# Substitutions in a minibinder against Sulfotransferase 1C2

The target is Sulfotransferase 1C2 from Araneoidea.

Target sequence: MSEGVLPLPSEIPASQFVDGFQLPAMFPADSFRSVVQYKPRDDDVFIVTYPKCGTTWTQNIVLLIFRQGKPAESAIEFFSASPFLEITGAKAAETMPRPGACKVHLPFHLTPWSDKAKYIYVARNPKDCCVSYYHHMRNIPDHGFNGTFDQFFEIFLSGKIDYEDYFDHLMGWYEHR

Starting binder: MSLRIRVTSVSSDDPDVLHVEYQIIDEDGNERDGDLDINFSEQGRKIVLLLIDENGEVTQVVD

The predicted pose of the binder on its target:
């Protein structure tokens, strides 16, 4: 959507809506749609969090397990081995080295589901998540956000933010555990 | 997040339980030990829920 053009700074982060779901403005809409439609393989592992709730941390641990203690040696190798599907599209899950684990931030009702796949949901204290999310929004120019923490805190609590309400996200996954 | 992770032990005596011991290294070079069991052994479990606390330690919620 905002291909190659940085948004002007604003007290509201740049967003888009794809099929009614709020996403970062720079995410490819077709990638998101492909993930929602994806049919998991029996050996798929999904690492799921609300944004800034420990995904990279968890991806590193799971990859070390699958790689018998051998870390990824570059960012490129890391993201190839454990793709962020809303960015890459679902095809990356089909082509990644196996065993492997995919990253998603989707709420439960939008996440591709199979009774044979495995899901690791990671939660953080919402205050810690909110603080990390604020800094993420401030420090990544593609979001175009220059607001204060108090302004971001109100946006976060409103649920009118990329990936929507934190508590709904958490409870959706928790209830289906 | 600038945390670096160094695995110190990997074991899987039970195929449904993956055990990892690791060190967490922050931007200042401070090191902490951690461990994590990822346990799918309960019949029918598809979703494991992990909690990261204020210190960066990860535990599985088993309620």
């Amino acid at each position: 959507m905002s291909e190659g053009v940085l948004p002007l700074p604003s007290e509201i982060p740049a967003s888009q809506f794809v099929d009614g779901f709020q996403l970062p403005a720079m995410f490819p809409a077709d990638s998101f749609r492909s993930v929602v439609q994806y049919k998991p393989r029996d050996d798929d592992v999904f690492i799921v969090t609300y944004p800034k709730c420990g995904t990279t941390w968890t991806q590193n641990i799971v990859l070390l397990i699958f790689r018998q203690g051998k870390p990824a040696e570059s960012a490129i190798e890391f993201f190839s081995a454990s793709p962020f599907l809303e960015i890459t599209g679902a095809k990356a899950a089909e082509t990644m080295p196996r065993p492997g684990a995919c990253k998603v931030h989707l709420p439960f009702h939008l996440t591709p589901w199979s009774d044979k796949a495995k899901y690791i949901y990671v939660a953080r204290n919402p205050k810690d998540c909110c603080v990390s999310y604020y800094h993420h929004m401030r420090n990544i120019p593609d979001h175009g956000f220059n607001g204060t923490f108090d302004q971001f805190f109100e946006i976060f609590l409103s649920g009118k933010i990329d990936y929507e309400d934190y508590f709904d996200h958490l409870m959706g996954w928790y209830e289906h555990r | 997040m600038s945390l670096r992770i160094r695995v110190t032990s990997v074991s899987s005596d039970d195929p449904d339980v993956l055990h990892v011991e690791y060190q967490i290294i922050d931007e200042d070079g401070n090191e902490r030990d951690g461990d994590l069991d990822i346990n799918f052994s309960e019949q029918g479990r598809k979703i494991v829920l992990l909690l990261i606390d204020e210190n960066g330690e990860v535990t599985q919620v088993v309620d």

Every effect is judged from a predicted interface, so structures and outcomes alike are computed, not measured.

## Val20→Tyr and Ile47→Trp

Problem: Binder Val20 touches target Ile61 and Ile65, while binder Ile47 sits among target Trp113, Tyr119, Trp173, His176 and Arg177. What happens when both strand residues become aromatic?

Solution: Predicted affinity decreases sharply, and the starting design remains the parent. The variant cannot be placed reliably on the target, so crowding by either ring is only a guess.

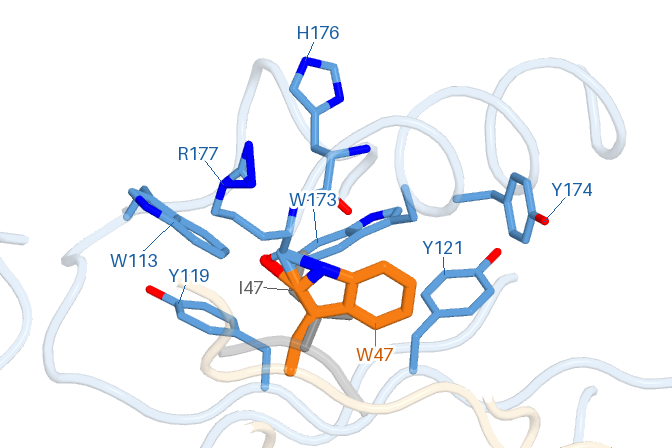
Ile47→Trp, with the old side chain gray, the new one orange and target residues blue, including Trp113, Tyr119 and Trp173. Only one of the repeated predictions is pictured each time, with dashes for its possible hydrogen bonds; the text goes by what most predictions agree on, which may be fewer bonds.

## Val48→Met and Asp63→Glu

Problem: Binder Val48 forms backbone hydrogen bonds with target Tyr119 and Tyr121. Binder Asp63, at the chain's end, hydrogen-bonds to target Tyr174 and forms a salt bridge with Arg177. How do longer side chains fare?

Solution: The pair is expected to hurt and is dropped. Met48 keeps the backbone bonds and reaches target Ile120, but Glu63 finds no lasting partner, and binder Arg45 nears the similarly charged target Arg177. Poorer electrostatics may outweigh the added packing, though neither substitution is tested alone.

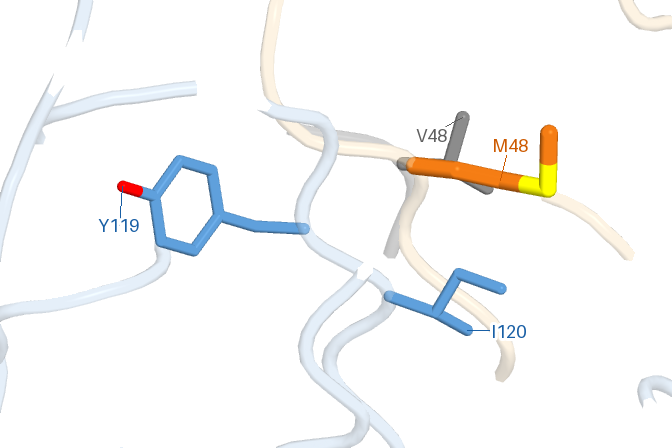
Val48→Met beside target Tyr119 and Ile120.

## Tyr22→Gln

Problem: Tyr22, on the binder's second strand, rests against target Trp57 and Ile61. What does glutamine do here?

Solution: Predicted binding is reduced, so tyrosine stays. No dependable bound arrangement emerges, but a flexible amide plausibly covers these nonpolar side chains less well than a ring.

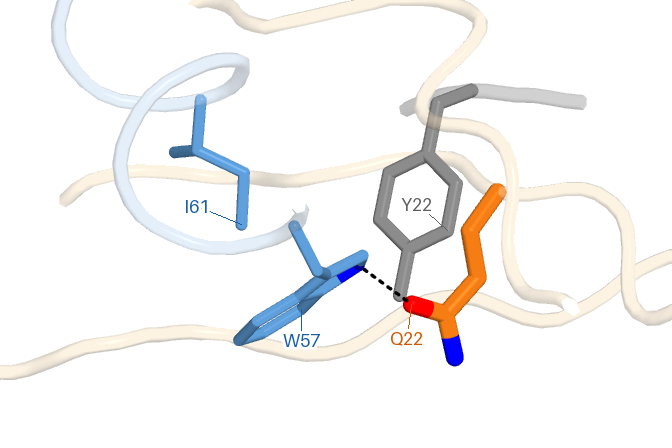
Tyr22→Gln with target Trp57 and Ile61.

## Leu18→Tyr

Problem: On the same binder strand, Leu18 contacts target Ile65. How does a ring compare with a branched chain?

Solution: Tyrosine is predicted to improve binding, and this variant becomes the parent. Tyr18 still meets Ile65, perhaps covering it more broadly. The benefit could also be indirect: binder Val7 gains target Trp57 and binder Val48 gains target Ile120, although binder Val20 leaves Ile65.

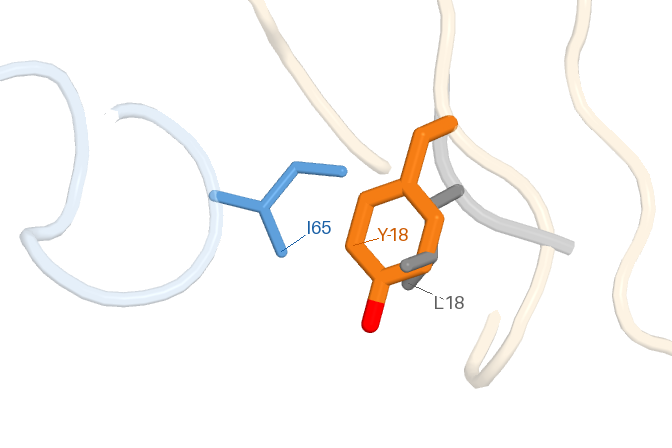
Leu18→Tyr next to target Ile65.

## Phe40→Met and Leu49→Phe

Problem: Phe40, in a binder loop, touches target Lys118 and Ile120. Leu49, on the binder's fourth strand, touches target Tyr174. What follows from removing one ring and adding another?

Solution: Predicted affinity increases, and both substitutions carry forward. Met40 retains only Ile120, while Phe49 nestles among target Tyr121, Leu170, Trp173 and Tyr174. Filling this aromatic pocket is a likely explanation, but the two contributions cannot be separated.

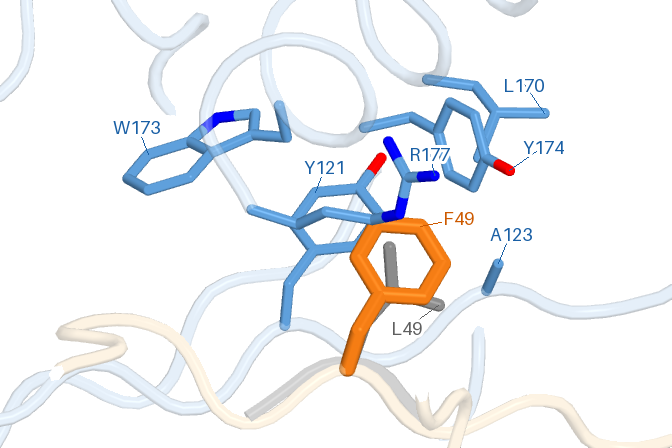
Leu49→Phe among target Tyr121, Leu170, Trp173 and Tyr174.

## Phe49→Tyr and Ile52→Tyr

Problem: Binder Phe49 occupies that pocket. Binder Ile52 lies against target Val122 and Arg124, with backbone bonds to Ala123 and Asn125. What if both become tyrosine?

Solution: The variant is predicted to weaken binding greatly, and the parent stands. Tyr49 trades target Leu170 for Ala123, while Tyr52 trades target Val122 for Gly54 and loses the Asn125 bond. A hydroxyl in a greasy pocket, excess bulk at position 52, or both could be responsible.

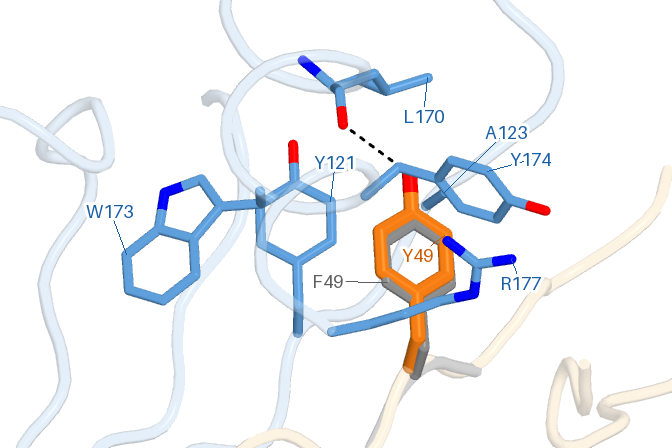
Phe49→Tyr with target Tyr121, Ala123, Leu170, Trp173 and Tyr174.

## Leu50→Trp

Problem: Binder Leu50 contacts target Ile120 and Val122, and its backbone pairs with Tyr121 and Ala123. How does the largest side chain fare here?

Solution: Predicted binding is much reduced, so leucine is kept. Trp50 preserves those contacts and adds target Trp57 and Thr58, but binder Val7 and Val10 lose contacts around target Asn60, Ile61 and Leu64. The indole may wedge the binder's first strand away from this helix.

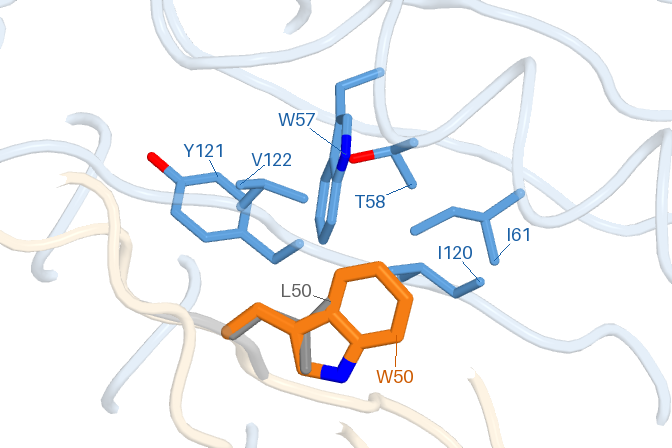
Leu50→Trp with target Trp57, Thr58, Ile120 and Val122.

## Val20→His and Phe49→Asn

Problem: Binder Val20 now touches target Ile61, and binder Phe49 sits in the aromatic pocket. What do polar replacements bring?

Solution: Together they are predicted to impair binding severely and are discarded. The binder's placement becomes uncertain. Asparagine probably fills the pocket poorly, though histidine may share the blame.

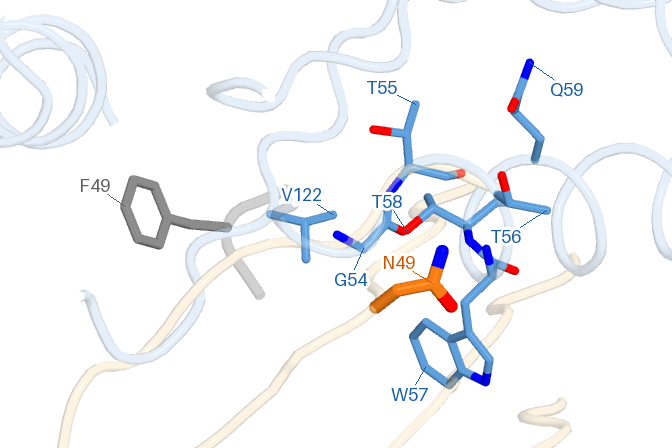
Phe49→Asn, with the variant laid onto the parent's pose and target residues Gly54 to Gln59 and Val122 drawn.

## Val48→Ile

Problem: Besides pairing with target Tyr119 and Tyr121, binder Val48 now touches target Ile120. Does one extra carbon matter?

Solution: It is expected to help, and Ile48 joins the parent. It keeps those contacts and reaches target Lys118, which also gains a backbone hydrogen bond from binder Ser41. Isoleucine likely adds packing while preserving the β-branching that suits a strand.

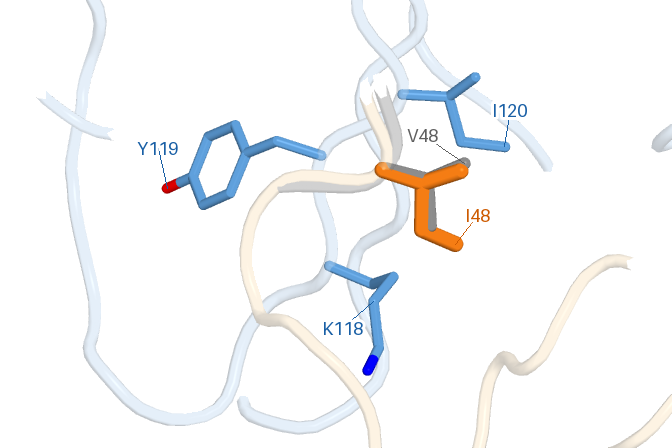
Val48→Ile alongside target Lys118, Tyr119 and Ile120.

## Ile5→Leu and Val58→Tyr

Problem: Ile5 and Val58, on the binder's first and fifth strands, both lean on target Trp57. What comes of an isomer at one and a phenol at the other?

Solution: Predicted binding is improved, making this variant the parent. Leu5 touches target Trp57 and Ile61. Tyr58 also meets Ile61 and hydrogen-bonds to the side chain and backbone of target Thr58. These bonds may anchor the binder to the helix, although this variant cannot apportion credit.

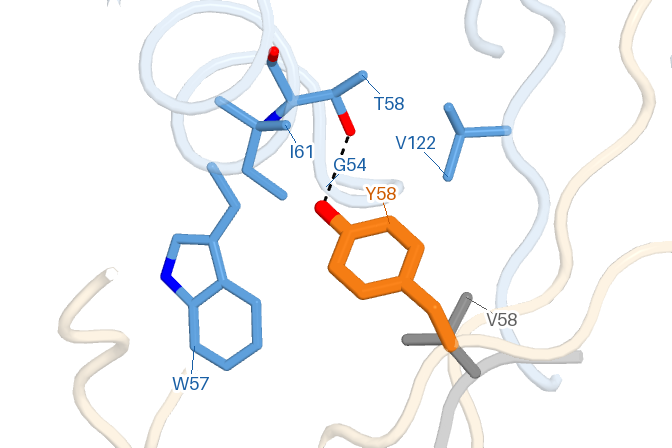
Val58→Tyr near target Trp57, Thr58 and Ile61.

## Glu54→Arg and Gly56→Met

Problem: Glu54, in a binder loop, only grazes target Asp128, and Gly56, on the following strand, brushes target Trp57. What do a reversed charge and an added side chain do?

Solution: Predicted affinity decreases steeply, and neither is kept. Arg54 only skims target Arg124 and Asp128, and Met56 scarcely reaches Trp57, so their own contacts explain little. Binder Tyr58 loses its bond to the backbone of target Thr58, suggesting that the substitutions distort this part of the binder.

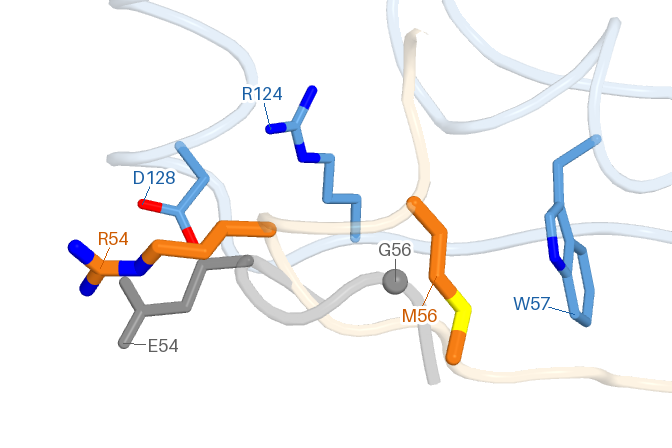
Glu54→Arg and Gly56→Met, with the parent laid onto the new pose, near target Trp57, Arg124 and Asp128.

## Lys46→Gly

Problem: Binder loop residue Lys46 lies along target Trp113, Asp115 and Tyr119, hydrogen-bonding to the backbones of the latter two. What happens without its side chain?

Solution: Glycine is expected to hurt badly, so lysine remains. Only a faint contact with Tyr119 survives, and binder Met40 and Ser41 also lose contacts. Lysine probably both grips the target and steadies the loop.

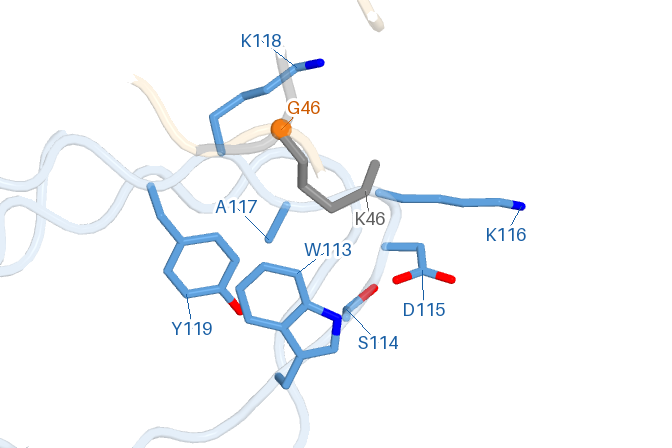
Lys46→Gly beside the target stretch from Trp113 to Tyr119.

## Leu5→Met

Problem: Binder Leu5 contacts target Trp57 and Ile61. How does an unbranched side chain compare?

Solution: Predicted binding is essentially unchanged, and the parent is retained. Met5 touches the same residues, suggesting that either nonpolar shape serves.

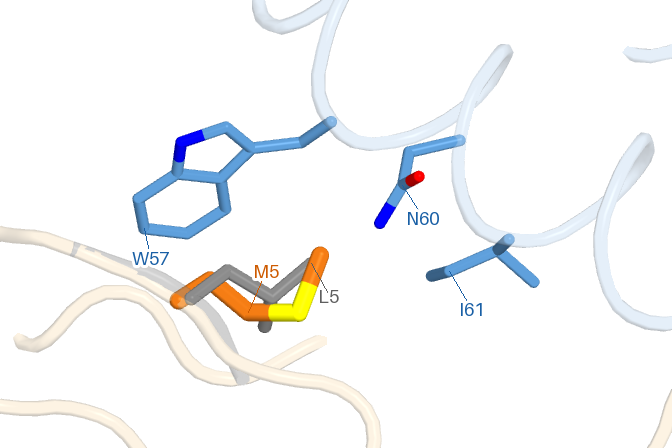
Leu5→Met with target Trp57, Asn60 and Ile61.

## Val20→Ala

Problem: In the current parent, binder Val20 touches target Ile61 and Ile65. What does trimming it do?

Solution: Predicted affinity stays about the same, and valine is kept. Ala20 hardly reaches either residue, but binder Leu36 picks up target Ile61 and binder Tyr18 picks up target Phe66, which may compensate.

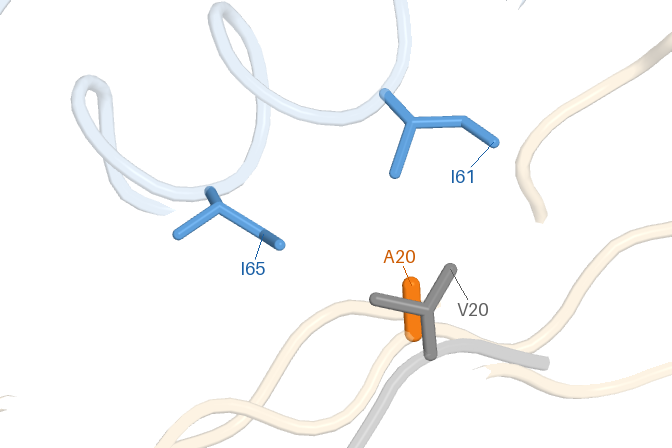
Val20→Ala facing target Ile61 and Ile65.

## Tyr58→Leu

Problem: Binder Tyr58 hydrogen-bonds to target Thr58 and rests against Ile61. How does a purely nonpolar residue fare?

Solution: Leucine is predicted to weaken binding greatly and is rejected. It holds no consistent target contact, and binder Leu3, Leu5 and Val20 lose contacts along the target helix. Tyrosine's reach and hydroxyl appear to support that whole patch.

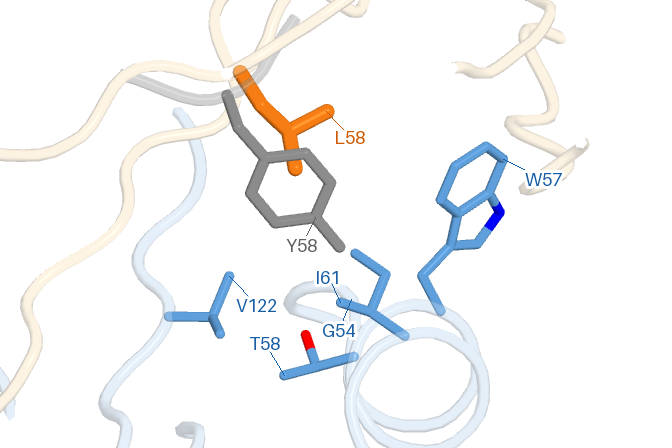
Tyr58→Leu with target Trp57, Thr58 and Ile61.

## Tyr58→Ser

Problem: Serine offers a hydroxyl without the ring. What happens when it replaces binder Tyr58 opposite target Thr58 and Ile61?

Solution: Predicted affinity decreases, though less than with leucine, and tyrosine stays. Ser58 touches target Trp57 but makes no bond to Thr58, presumably because it is too short.

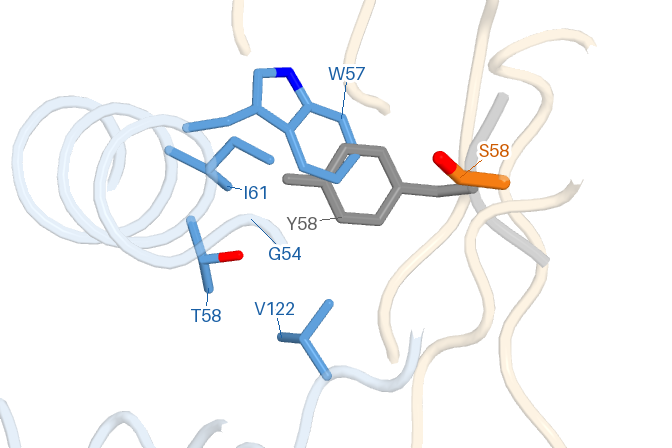
Tyr58→Ser with target Trp57, Thr58 and Ile61.

## The resulting design and what the target wants

The best design carries Ile5→Leu, Leu18→Tyr, Phe40→Met, Val48→Ile, Leu49→Phe and Val58→Tyr. Its predicted binding is greatly improved over the start, and its interface is modelled with confidence.

Final binder: MSLRLRVTSVSSDDPDVYHVEYQIIDEDGNERDGDLDINMSEQGRKIIFLLIDENGEYTQVVD

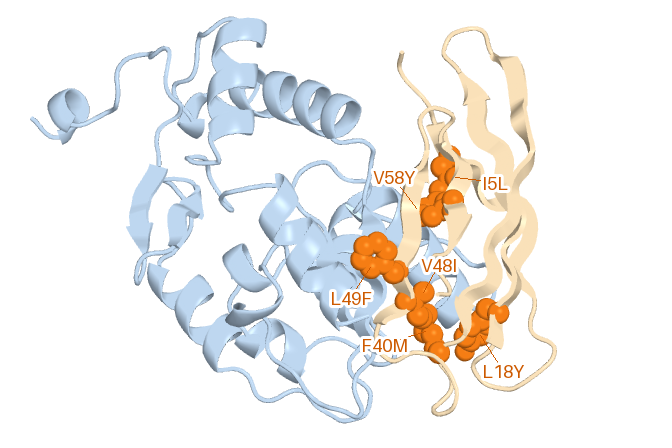
The final complex, with the target pale blue, the binder pale orange and side chains that differ from the start as orange spheres.

The predictions favor a binder whose residues 46 to 52 pair, backbone to backbone, with the target strand from Tyr119 to Ala123. Along this binder segment they favor lysine at 46, isoleucine at 48 and leucine at 50. Paired substitutions also point, less firmly, to isoleucine at 47 and 52 and to phenylalanine at 49, in the pocket by target Trp173.

Against the target helix from Trp57 to Ile65, they favor tyrosine at binder positions 18, 22 and 58, the last reaching target Thr58 with its hydroxyl. Binder position 5 accepts leucine or methionine, and position 20 valine or alanine.

The predictions disfavor glycine at binder position 46, tryptophan at 50, glutamine at 22 and shorter residues at 58. They also suggest caution with polar groups at 49, rings at 20, 47 and 52, and changes at 54, 56 and 63. Added bulk appears useful only where it leaves the binder seated on both strand and helix.